# Shaping an antibody Fv against a hydrogenase formation chaperone

The target, a HypC/HybG/HupF family hydrogenase formation chaperone from Bacillota: MCVAVPGKVIEVNPADNTCIVEVFGVTRRINTIMVGEVELGEYLIAHTGFAIEKLDLEEAMIRLKLWEEILSYADPGQVS

The starting antibody Fv: VH: QVQLQESGPGLVAPSQSLSITCTVSGFSLTEYGVNWVRQPPGKGLEWLGMISRFGSTFYNSALKSRLSISKDNSKSQVFLKMNSLHTDDTARYYCARREGAAFDYWGQGTTLTVSS VL: DIVLTQSPASLSASVGETVTITCRASGNIINAFAWYQQKQGKSPQLLVYYASRLADGVPSRFSGSGSGTQYSLKINSLQPEDFGSYYCQHGLGLVSTFGGGTKLEIK

Backbone model:
């Protein structure tokens, strides 16, 4: 199962139809034209630099939890 | 308003274990992770580890064999435990709320002295 | 582990001057980067996050810049209250390290 990583909106640029999202400390610029206006703190799914879906908070948290588990396996000295 | 407050034993003998509690208010431990940072007297900041909003733990690799971080969401408490103390562990210990990659709110810190 | 090398270790400057503190990462941290101010006897306070964004209430004379492995904090028109220590920090992937610190003394 492919689970895309939600990005949290930390900056909005409506004049350019872009925003900045954060994923585990990493920021990326995302084009928002396909989803319309976004708000700070909203969670988005992006594909090839474009936002394709807005997520509600509960769905975003489920996906982020799965990815956090993957991160913890990348360092076998980490424990939950 | 967001607050974090550390409490600990103050003075501990070498080879014993440390237990420090971080009590938070103004936010939920299910929404934000909490980091532990220490600062020896006159020295810089050293990240110790964190517990995420989901309960996952991440540790400073140099200290991970001696550290354990846990929490109780319902009590709004995060716990730091450190075994096999030596005098080099003398420091001020802080807890801080994690927002993305940064620590936006810090406690006042509590001083631990490791001395015989 | 990513190591942050912060320079200078100490710095003296006069009120009204401009200073720059630098931080070099041993690997790309993709702007997962922050700066903190710590005044004597106080807890650290966040100044800058995501490399260049000012935290709420931070004066505009502070600015952060950089990307990849090289980051800087610039303080324009130093004020007496800017005296203290400054630390860089990365937060890539829920782990973190701090730079060694810079002690800023105002003449």
């Amino acid at each position: 199962m492919c689970v895309a990583v939600p990005g949290k909106v930390i900056e909005v640029n409506p004049a350019d139809n872009t925003c900045i999202v954060e994923v585990f400390g990493v920021t990326r610029r995302i084009n928002t034209i396909m989803v319309g206006e976004v708000e700070l703190g909203e969670y988005l799914i992006a594909h090839t630099g474009f936002a394709i879906e807005k997520l509600d908070l509960e769905e975003a948290m489920i996906r982020l939890k799965l990815w956090e588990e993957i991160l913890s396996y990348a360092d076998p000295g980490q424990v939950s | 308003q967001v607050q974090l407050q550390e409490s600990g034993p103050g003075l501990v003998a070498p080879s014993q274990s440390l237990s420090i509690t971080c009590t938070v208010s103004g936010f939920s431990l299910t929404e934000y992770g909490v980091n532990w940072v220490r600062q020896p007297p006159g020295k810089g900041l050293e990240w110790l580890g964190m517990i995420s909003r989901f309960g996952s733990t991440f540790y400073n690799s140099a200290l991970k064999s001696r550290l354990s971080i846990s929490k109780d969401n319902s009590k709004s408490q995060v716990f730091l435990k450190m075994n096999s103390l030596h005098t080099d562990d003398t420091a001020r210990y802080y807890c801080a709320r994690r927002e993305g990659a940064a620590f936006d709110y810090w406690g006042q810190g509590t001083t631990l002295t490791v001395s015989s | 582990d990513i190591v942050l090398t912060q320079s200078p270790a100490s710095l003296s400057a006069s009120v009204g001057e401009t200073v720059t503190i630098t931080c070099r990462a041993s690997g790309n941290i993709i702007n997962a980067f922050a700066w903190y101010q710590q005044k004597q006897g106080k807890s650290p306070q966040l100044l800058v996050y995501y490399a260049s964004r000012l935290a709420d209430g931070v004066p505009s004379r502070f600015s952060g810049s950089g990307s990849g492995t090289q980051y800087s904090l610039k303080i324009n028109s130093l004020q007496p209250e800017d005296f203290g220590s400054y630390y860089c920090q990365h937060g890539l992937g829920l782990v973190s390290t701090f730079g060694g610190g810079t002690k800023l003394e105002i003449k």

Numbering is sequential along each chain, and binder residues are marked VH or VL. All structures and outcomes here were computed predictions, not laboratory measurements.

The site had two main parts. A target helix presented Met61, Leu64, Lys65, Glu68 and Ser72 to CDR-H2. There VH Phe54 and VH Phe58 supplied aromatic packing, while VH Ser52 and VH Ser56 hydrogen-bonded to target Glu68. The VL loops covered the target's Phe24–Gly25 turn and nearby strands, where salt bridges joined VL Arg53 to target Glu11 and VH Glu99 to target Lys8.

## CDR-H2 and the target helix

The first variant, VH Ser52→Gly + VH Arg53→Leu, gave a gain in predicted binding over the start. VH position 52 gave up its hydrogen bond to target Glu68, and VH position 53 its packing against target Met61. The pose shifted, and the backbone of VH residues 53 through 56 now hydrogen-bonded to Glu68. Backbone amides can cradle a carboxylate well, which probably outweighed the losses, including a backbone bond between VL Gly93 and target Phe24. This variant became the working design.

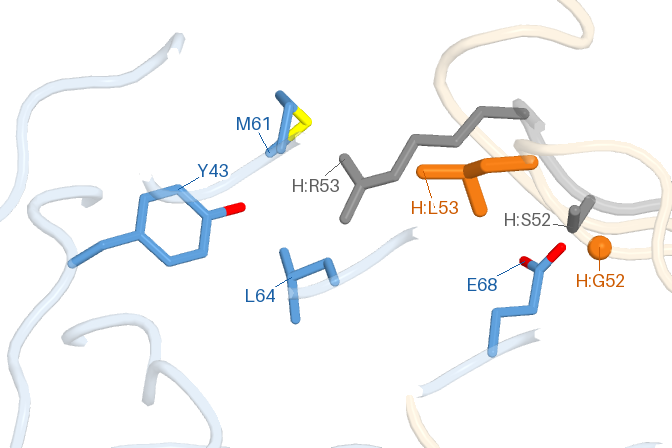
VH Ser52→Gly + VH Arg53→Leu, with old side chains in gray, new in orange, and target Tyr43, Met61, Leu64 and Glu68 in blue. Only one of the repeated predictions is pictured each time, with dashes for its possible hydrogen bonds; the text follows the consensus of the predictions, so the two can differ.

Modelling VH Ser56→Lys + VL Arg53→Lys suggested far poorer binding. VL Lys53 kept the salt bridge to target Glu11. VH Lys56 lay against target Glu68, Glu69 and Ser72, but neither it nor VH Gly55 hydrogen-bonded to Glu68. A positive charge near the acidic helix seemed a poor substitute for those bonds.

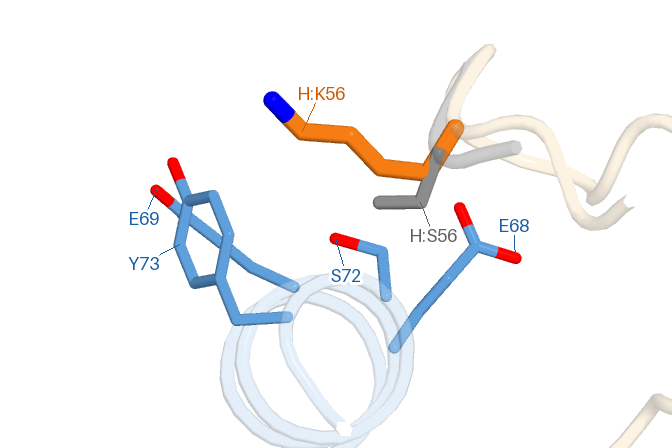
VH Ser56→Lys beside target Glu68, Glu69, Ser72 and Tyr73.

With VH Phe54→Tyr + VL Gly93→Trp, the binder was predicted to grip more loosely than the working design. The tyrosine kept most of the helix contacts but lost target Met61. Where glycine had only grazed target Phe24, the tryptophan spread across target Val23, Phe24, Val26, Leu71 and Val79. Added hydrophobic contact was therefore no guarantee of improvement, though either swap could have caused the loss.

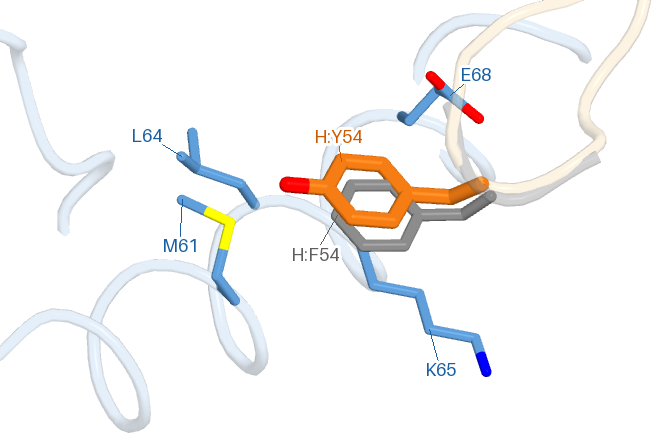
VH Phe54→Tyr with target Met61, Leu64, Lys65 and Glu68.

The VH Ser56→His + VL Ala32→His + VL Gly91→Met form performed far worse than the working design in the prediction. VH His56 kept the backbone bond to target Glu68 but lacked serine's side-chain bond, and VL Met91 found no stable partner. VL His32 hydrogen-bonded to target Thr27 and met Val26, while VH Ala101, VL Ile30 and VL Tyr50 lost packing against target Gly25, Val26 and Glu22, respectively. The bulkier VL residues may have crowded their neighbours.

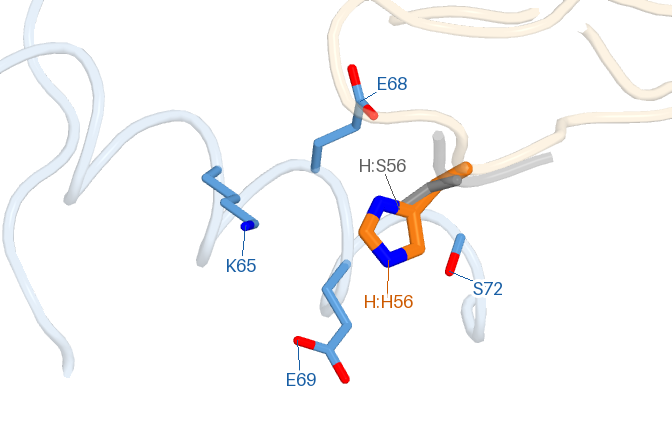
VH Ser56→His near target Lys65, Glu68, Glu69 and Ser72.

For VH Phe54→Tyr + VH Phe58→Leu, the computed result was a large loss in binding. The complex could not be modelled reliably, so the new contacts were unknown. The phenylalanines had covered the target helix from Met61 to Ser72, and adding a hydroxyl to one ring while removing the other may have spoiled that fit.

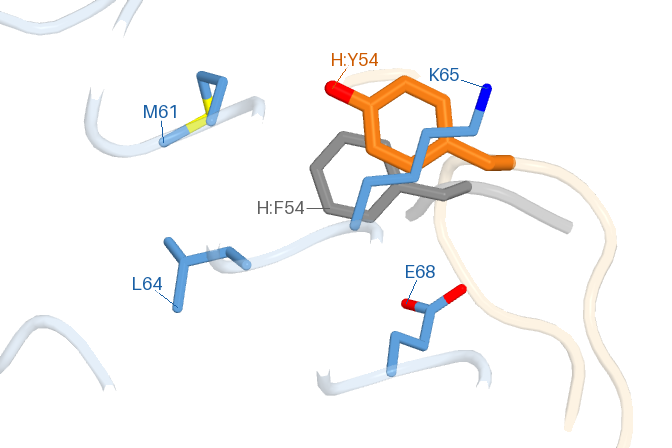
VH Phe54→Tyr laid onto the working design's pose, with target Met61, Leu64, Lys65 and Glu68.

## Target Glu11 and the helix flank

Evaluating VH Leu53→Ile + VL Arg53→Tyr suggested essentially unchanged predicted binding. Isoleucine preserved the backbone bond to target Glu68, which needs no particular side chain. Tyrosine replaced the salt bridge to target Glu11 with a hydrogen bond, apparently an adequate exchange. Neither swap was kept.

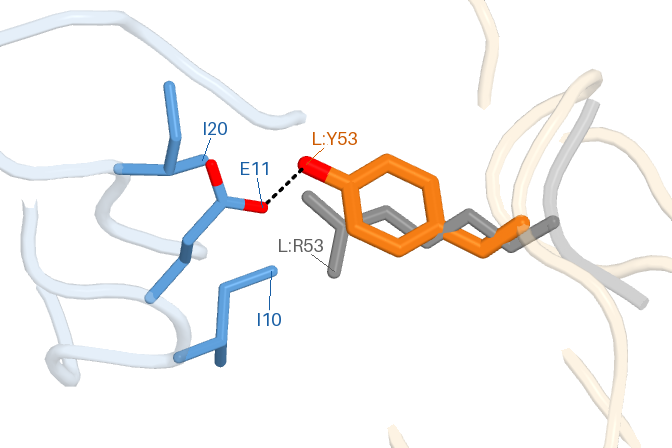
VL Arg53→Tyr beside target Ile10, Glu11 and Ile20.

After VH Thr57→Asn + VL Val95→Met, the expected grip was about as tight as the working design's. Either residue at VH position 57 only brushed target Ser72, while VL Met95 traded packing against target Pro76 for a glancing contact with Asp75. VL Ala32 settled against target Gly25, and VL Gly93 regained its bond to target Phe24. These changes may have offset one another, and the working design stood.

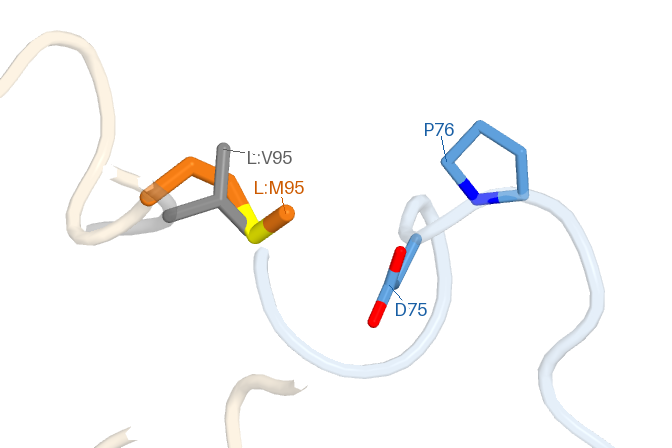
VL Val95→Met with target Asp75 and Pro76.

The VH Ser56→Asn + VL Ala32→Pro form was predicted to bind worse than the working design. Asparagine preserved the hydrogen bonding to target Glu68 and reached Glu69 and Ser72, yet neighbouring VH Gly55 lost its bond to Glu68. Proline made no lasting contact, and VL Tyr50 left target Glu22. Either swap might have distorted its loop.

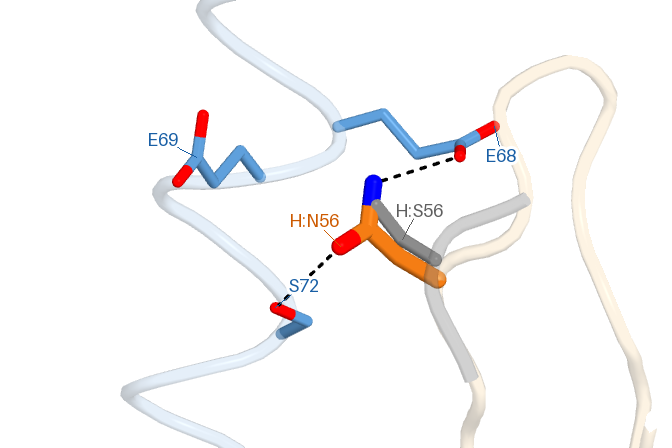
VH Ser56→Asn near target Glu68, Glu69 and Ser72.

Binding was next computed for VH Gly55→Ile + VH Phe58→Tyr, and it fell far below that of the working design. No trustworthy pose emerged. VH Gly55 had belonged to the cradle around target Glu68, and glycine allows backbone angles that β-branched isoleucine resists. A disrupted turn was thus plausible, though the tyrosine could also have contributed.

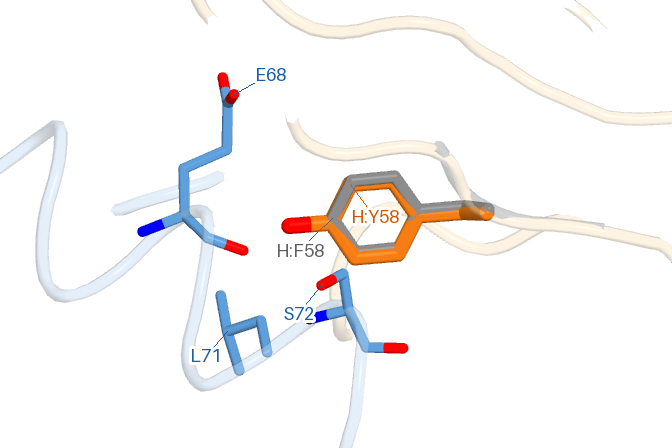
VH Phe58→Tyr superimposed on the working design's pose, with target Glu68, Leu71 and Ser72.

## The Phe24–Gly25 turn and Glu68

Modelling VH Ala101→Gly + VL Phe33→Val + VL Gly91→Leu suggested better binding. The swapped residues' contacts did not explain it: VH Gly101 lost the packing against target Gly25, VL position 33 still had no steady contact, and VL Leu91 only skimmed target Phe24 and Gly25. Elsewhere, VL Gly93 recovered its backbone bond to target Phe24 and VH Phe58 reached target Gln78, perhaps through repacking within the Fv. All three swaps entered the working design.

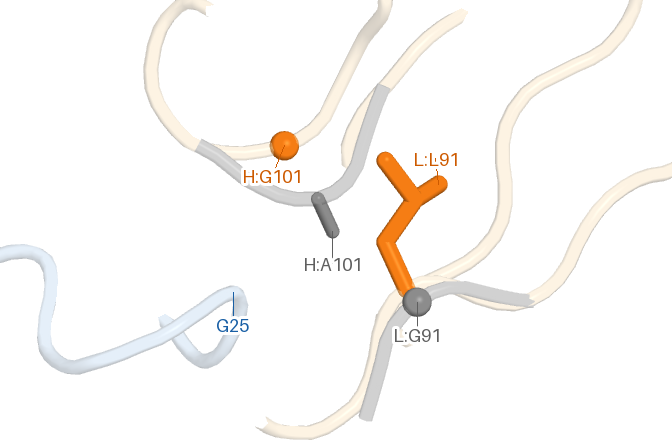
VL Gly91→Leu and VH Ala101→Gly beside target Gly25.

Once VH Phe54→His + VL Ala32→Ser was made, the binder was expected to hold far more loosely than the new working design. Its placement was too uncertain to assign contacts. VL Ala32 had rested against target Gly25, and VH Phe54 against target Met61, Leu64, Lys65 and Glu68. A smaller, polar histidine would plausibly suit the aliphatic parts of that helix patch less well.

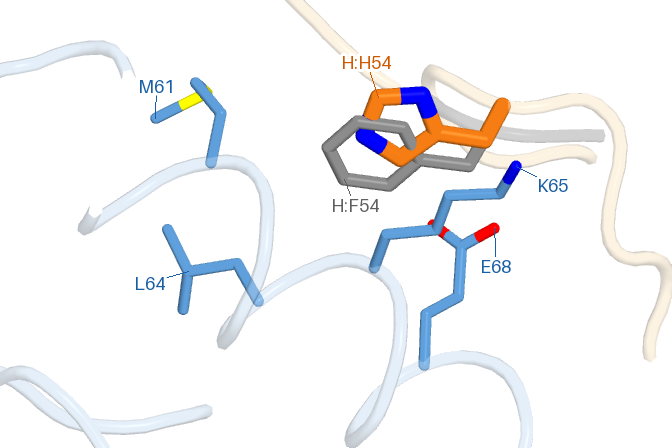
VH Phe54→His laid onto the working design's pose, with target Met61, Leu64, Lys65 and Glu68.

The VH Gly52→Ser + VL Leu94→Val form fared far worse than the working design in predicted binding. The restored serine hydrogen-bonded to target Glu68 again, but the pose shifted and the backbone bonds from VH residues 53 through 55 vanished. This mirrored the first variant, suggesting that a side chain at VH position 52 kept Glu68 out of the cradle. The shorter VL Val94 also lost target Leu71 while retaining Phe24, so both swaps may have hurt.

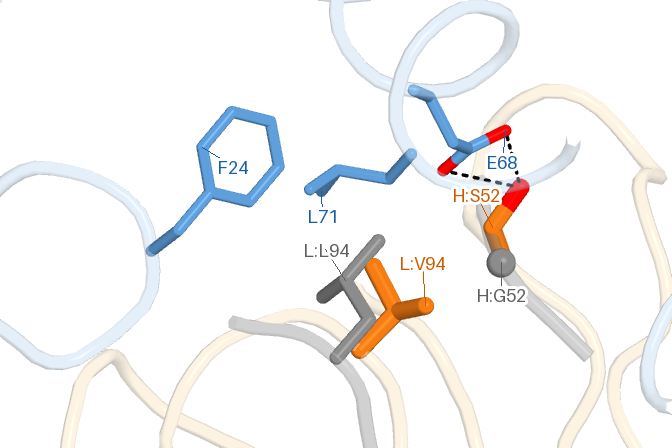
VH Gly52→Ser + VL Leu94→Val with target Phe24, Glu68 and Leu71.

## Side chains along CDR-H2 and the VL loops

For VH Ser56→Thr + VL Arg53→His, the result was a loss in computed binding. Threonine kept serine's bonds to target Glu68, but VH Gly55 lost its bond and VH Phe58 its packing there, possibly because of the added methyl group. VL His53 scarcely reached target Glu11, forfeiting the salt bridge, and VL Tyr50 slipped off target Gly25.

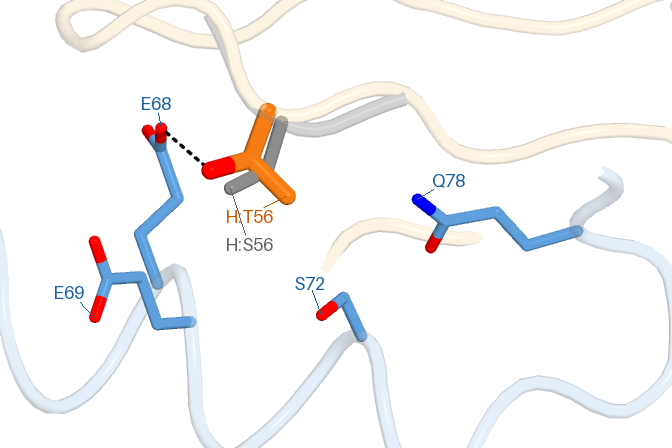
VH Ser56→Thr near target Glu68, Glu69, Ser72 and Gln78.

The prediction for VH Leu53→Met + VH Phe58→Tyr pointed to poorer binding. Methionine added packing against target Met61. Tyrosine hydrogen-bonded to the backbone of target Glu68, Leu71 and Ser72, but no longer packed against Glu68 or Gln78, and VL Tyr50 again lost target Gly25. The contacts gave no clear explanation, although burying a hydroxyl can cost more than its new bonds repay.

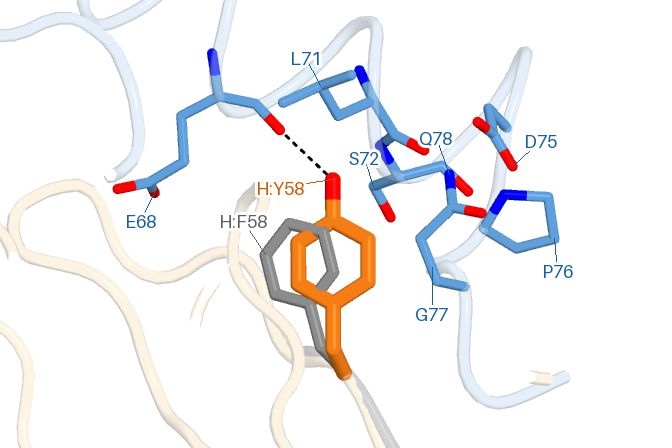
VH Phe58→Tyr with target Glu68, Leu71, Ser72 and Asp75 through Gln78.

With VH Leu53→Gln + VL Ala32→Ser, the binder was predicted to grip more tightly than the working design. VL Ser32 replaced packing against target Gly25 with a hydrogen bond to its backbone, which glycine leaves accessible. VH Gln53 kept the backbone bond to target Glu68 and may have suited solvent better than leucine, while VH Phe58 let go of target Gln78. Both swaps were carried forward. Serine's presence here also suggested that VH His54 had been the main problem in their earlier pairing.

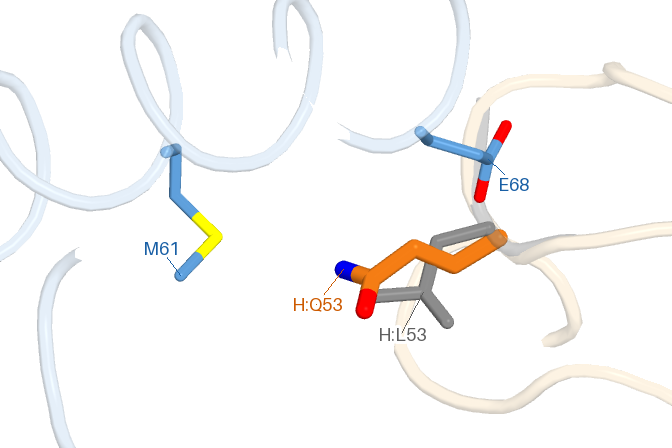
VH Leu53→Gln beside target Met61 and Glu68.

The VH Phe54→Met + VL Leu94→Met form was computed to perform far worse than this working design. It yielded no dependable structure to inspect. Flexible methionines may have been poor replacements for the flat ring on the target helix and the branched leucine spanning target Phe24 and Leu71.

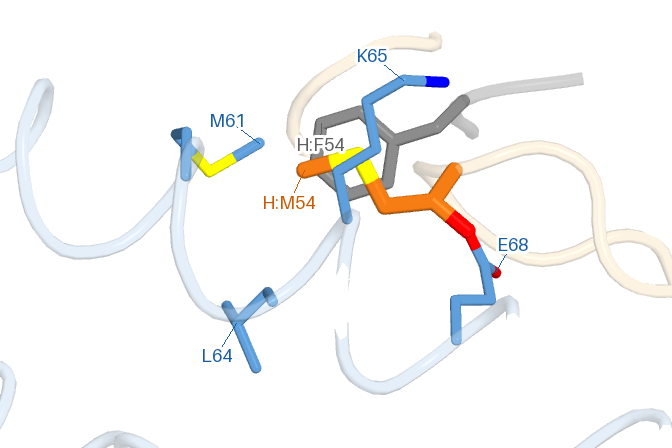
VH Phe54→Met superimposed on the working design's pose, with target Met61, Leu64, Lys65 and Glu68.

## The whole interface

The best design carried VH Ser52→Gly + VH Arg53→Gln + VH Ala101→Gly + VL Ala32→Ser + VL Phe33→Val + VL Gly91→Leu. It was predicted to bind far better than the start, with a confidently modelled interface.

Its sequence: VH: QVQLQESGPGLVAPSQSLSITCTVSGFSLTEYGVNWVRQPPGKGLEWLGMIGQFGSTFYNSALKSRLSISKDNSKSQVFLKMNSLHTDDTARYYCARREGGAFDYWGQGTTLTVSS VL: DIVLTQSPASLSASVGETVTITCRASGNIINSVAWYQQKQGKSPQLLVYYASRLADGVPSRFSGSGSGTQYSLKINSLQPEDFGSYYCQHLLGLVSTFGGGTKLEIK

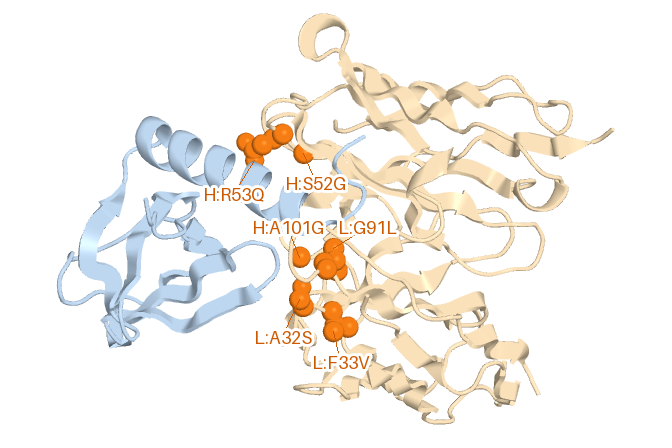
The final complex, with the target pale blue, the binder pale orange and side chains that differ from the start as orange spheres.

On the target helix, the predictions favored holding Glu68 with the backbone of VH residues 53 through 56, supported by glycines at VH positions 52 and 55 and the small hydroxyl side chain of VH Ser56. VH position 53 kept its backbone bond with several side chains. VH Phe54 and VH Phe58 supplied nonpolar rings, and VL Leu94 spanned target Phe24 and Leu71.

Around the target turn, they favored backbone hydrogen bonds to Gly25 and Phe24 from the small VL Ser32 and VL Gly93, beside packing by VL Ile30 and VL Tyr50. VH Glu99, VL Arg53 and framework VH Lys64 offered complementary charges to target Lys8, Glu11 and Asp75, respectively.

The predictions disfavored variants that enlarged VH position 52, 55 or 56, replaced either CDR-H2 phenylalanine or VL Leu94, or introduced VL His32, Pro32 or Trp93. Because swaps always came together, these preferences remained inferences, but extra contact repeatedly failed to pay when existing bonds or packing were lost.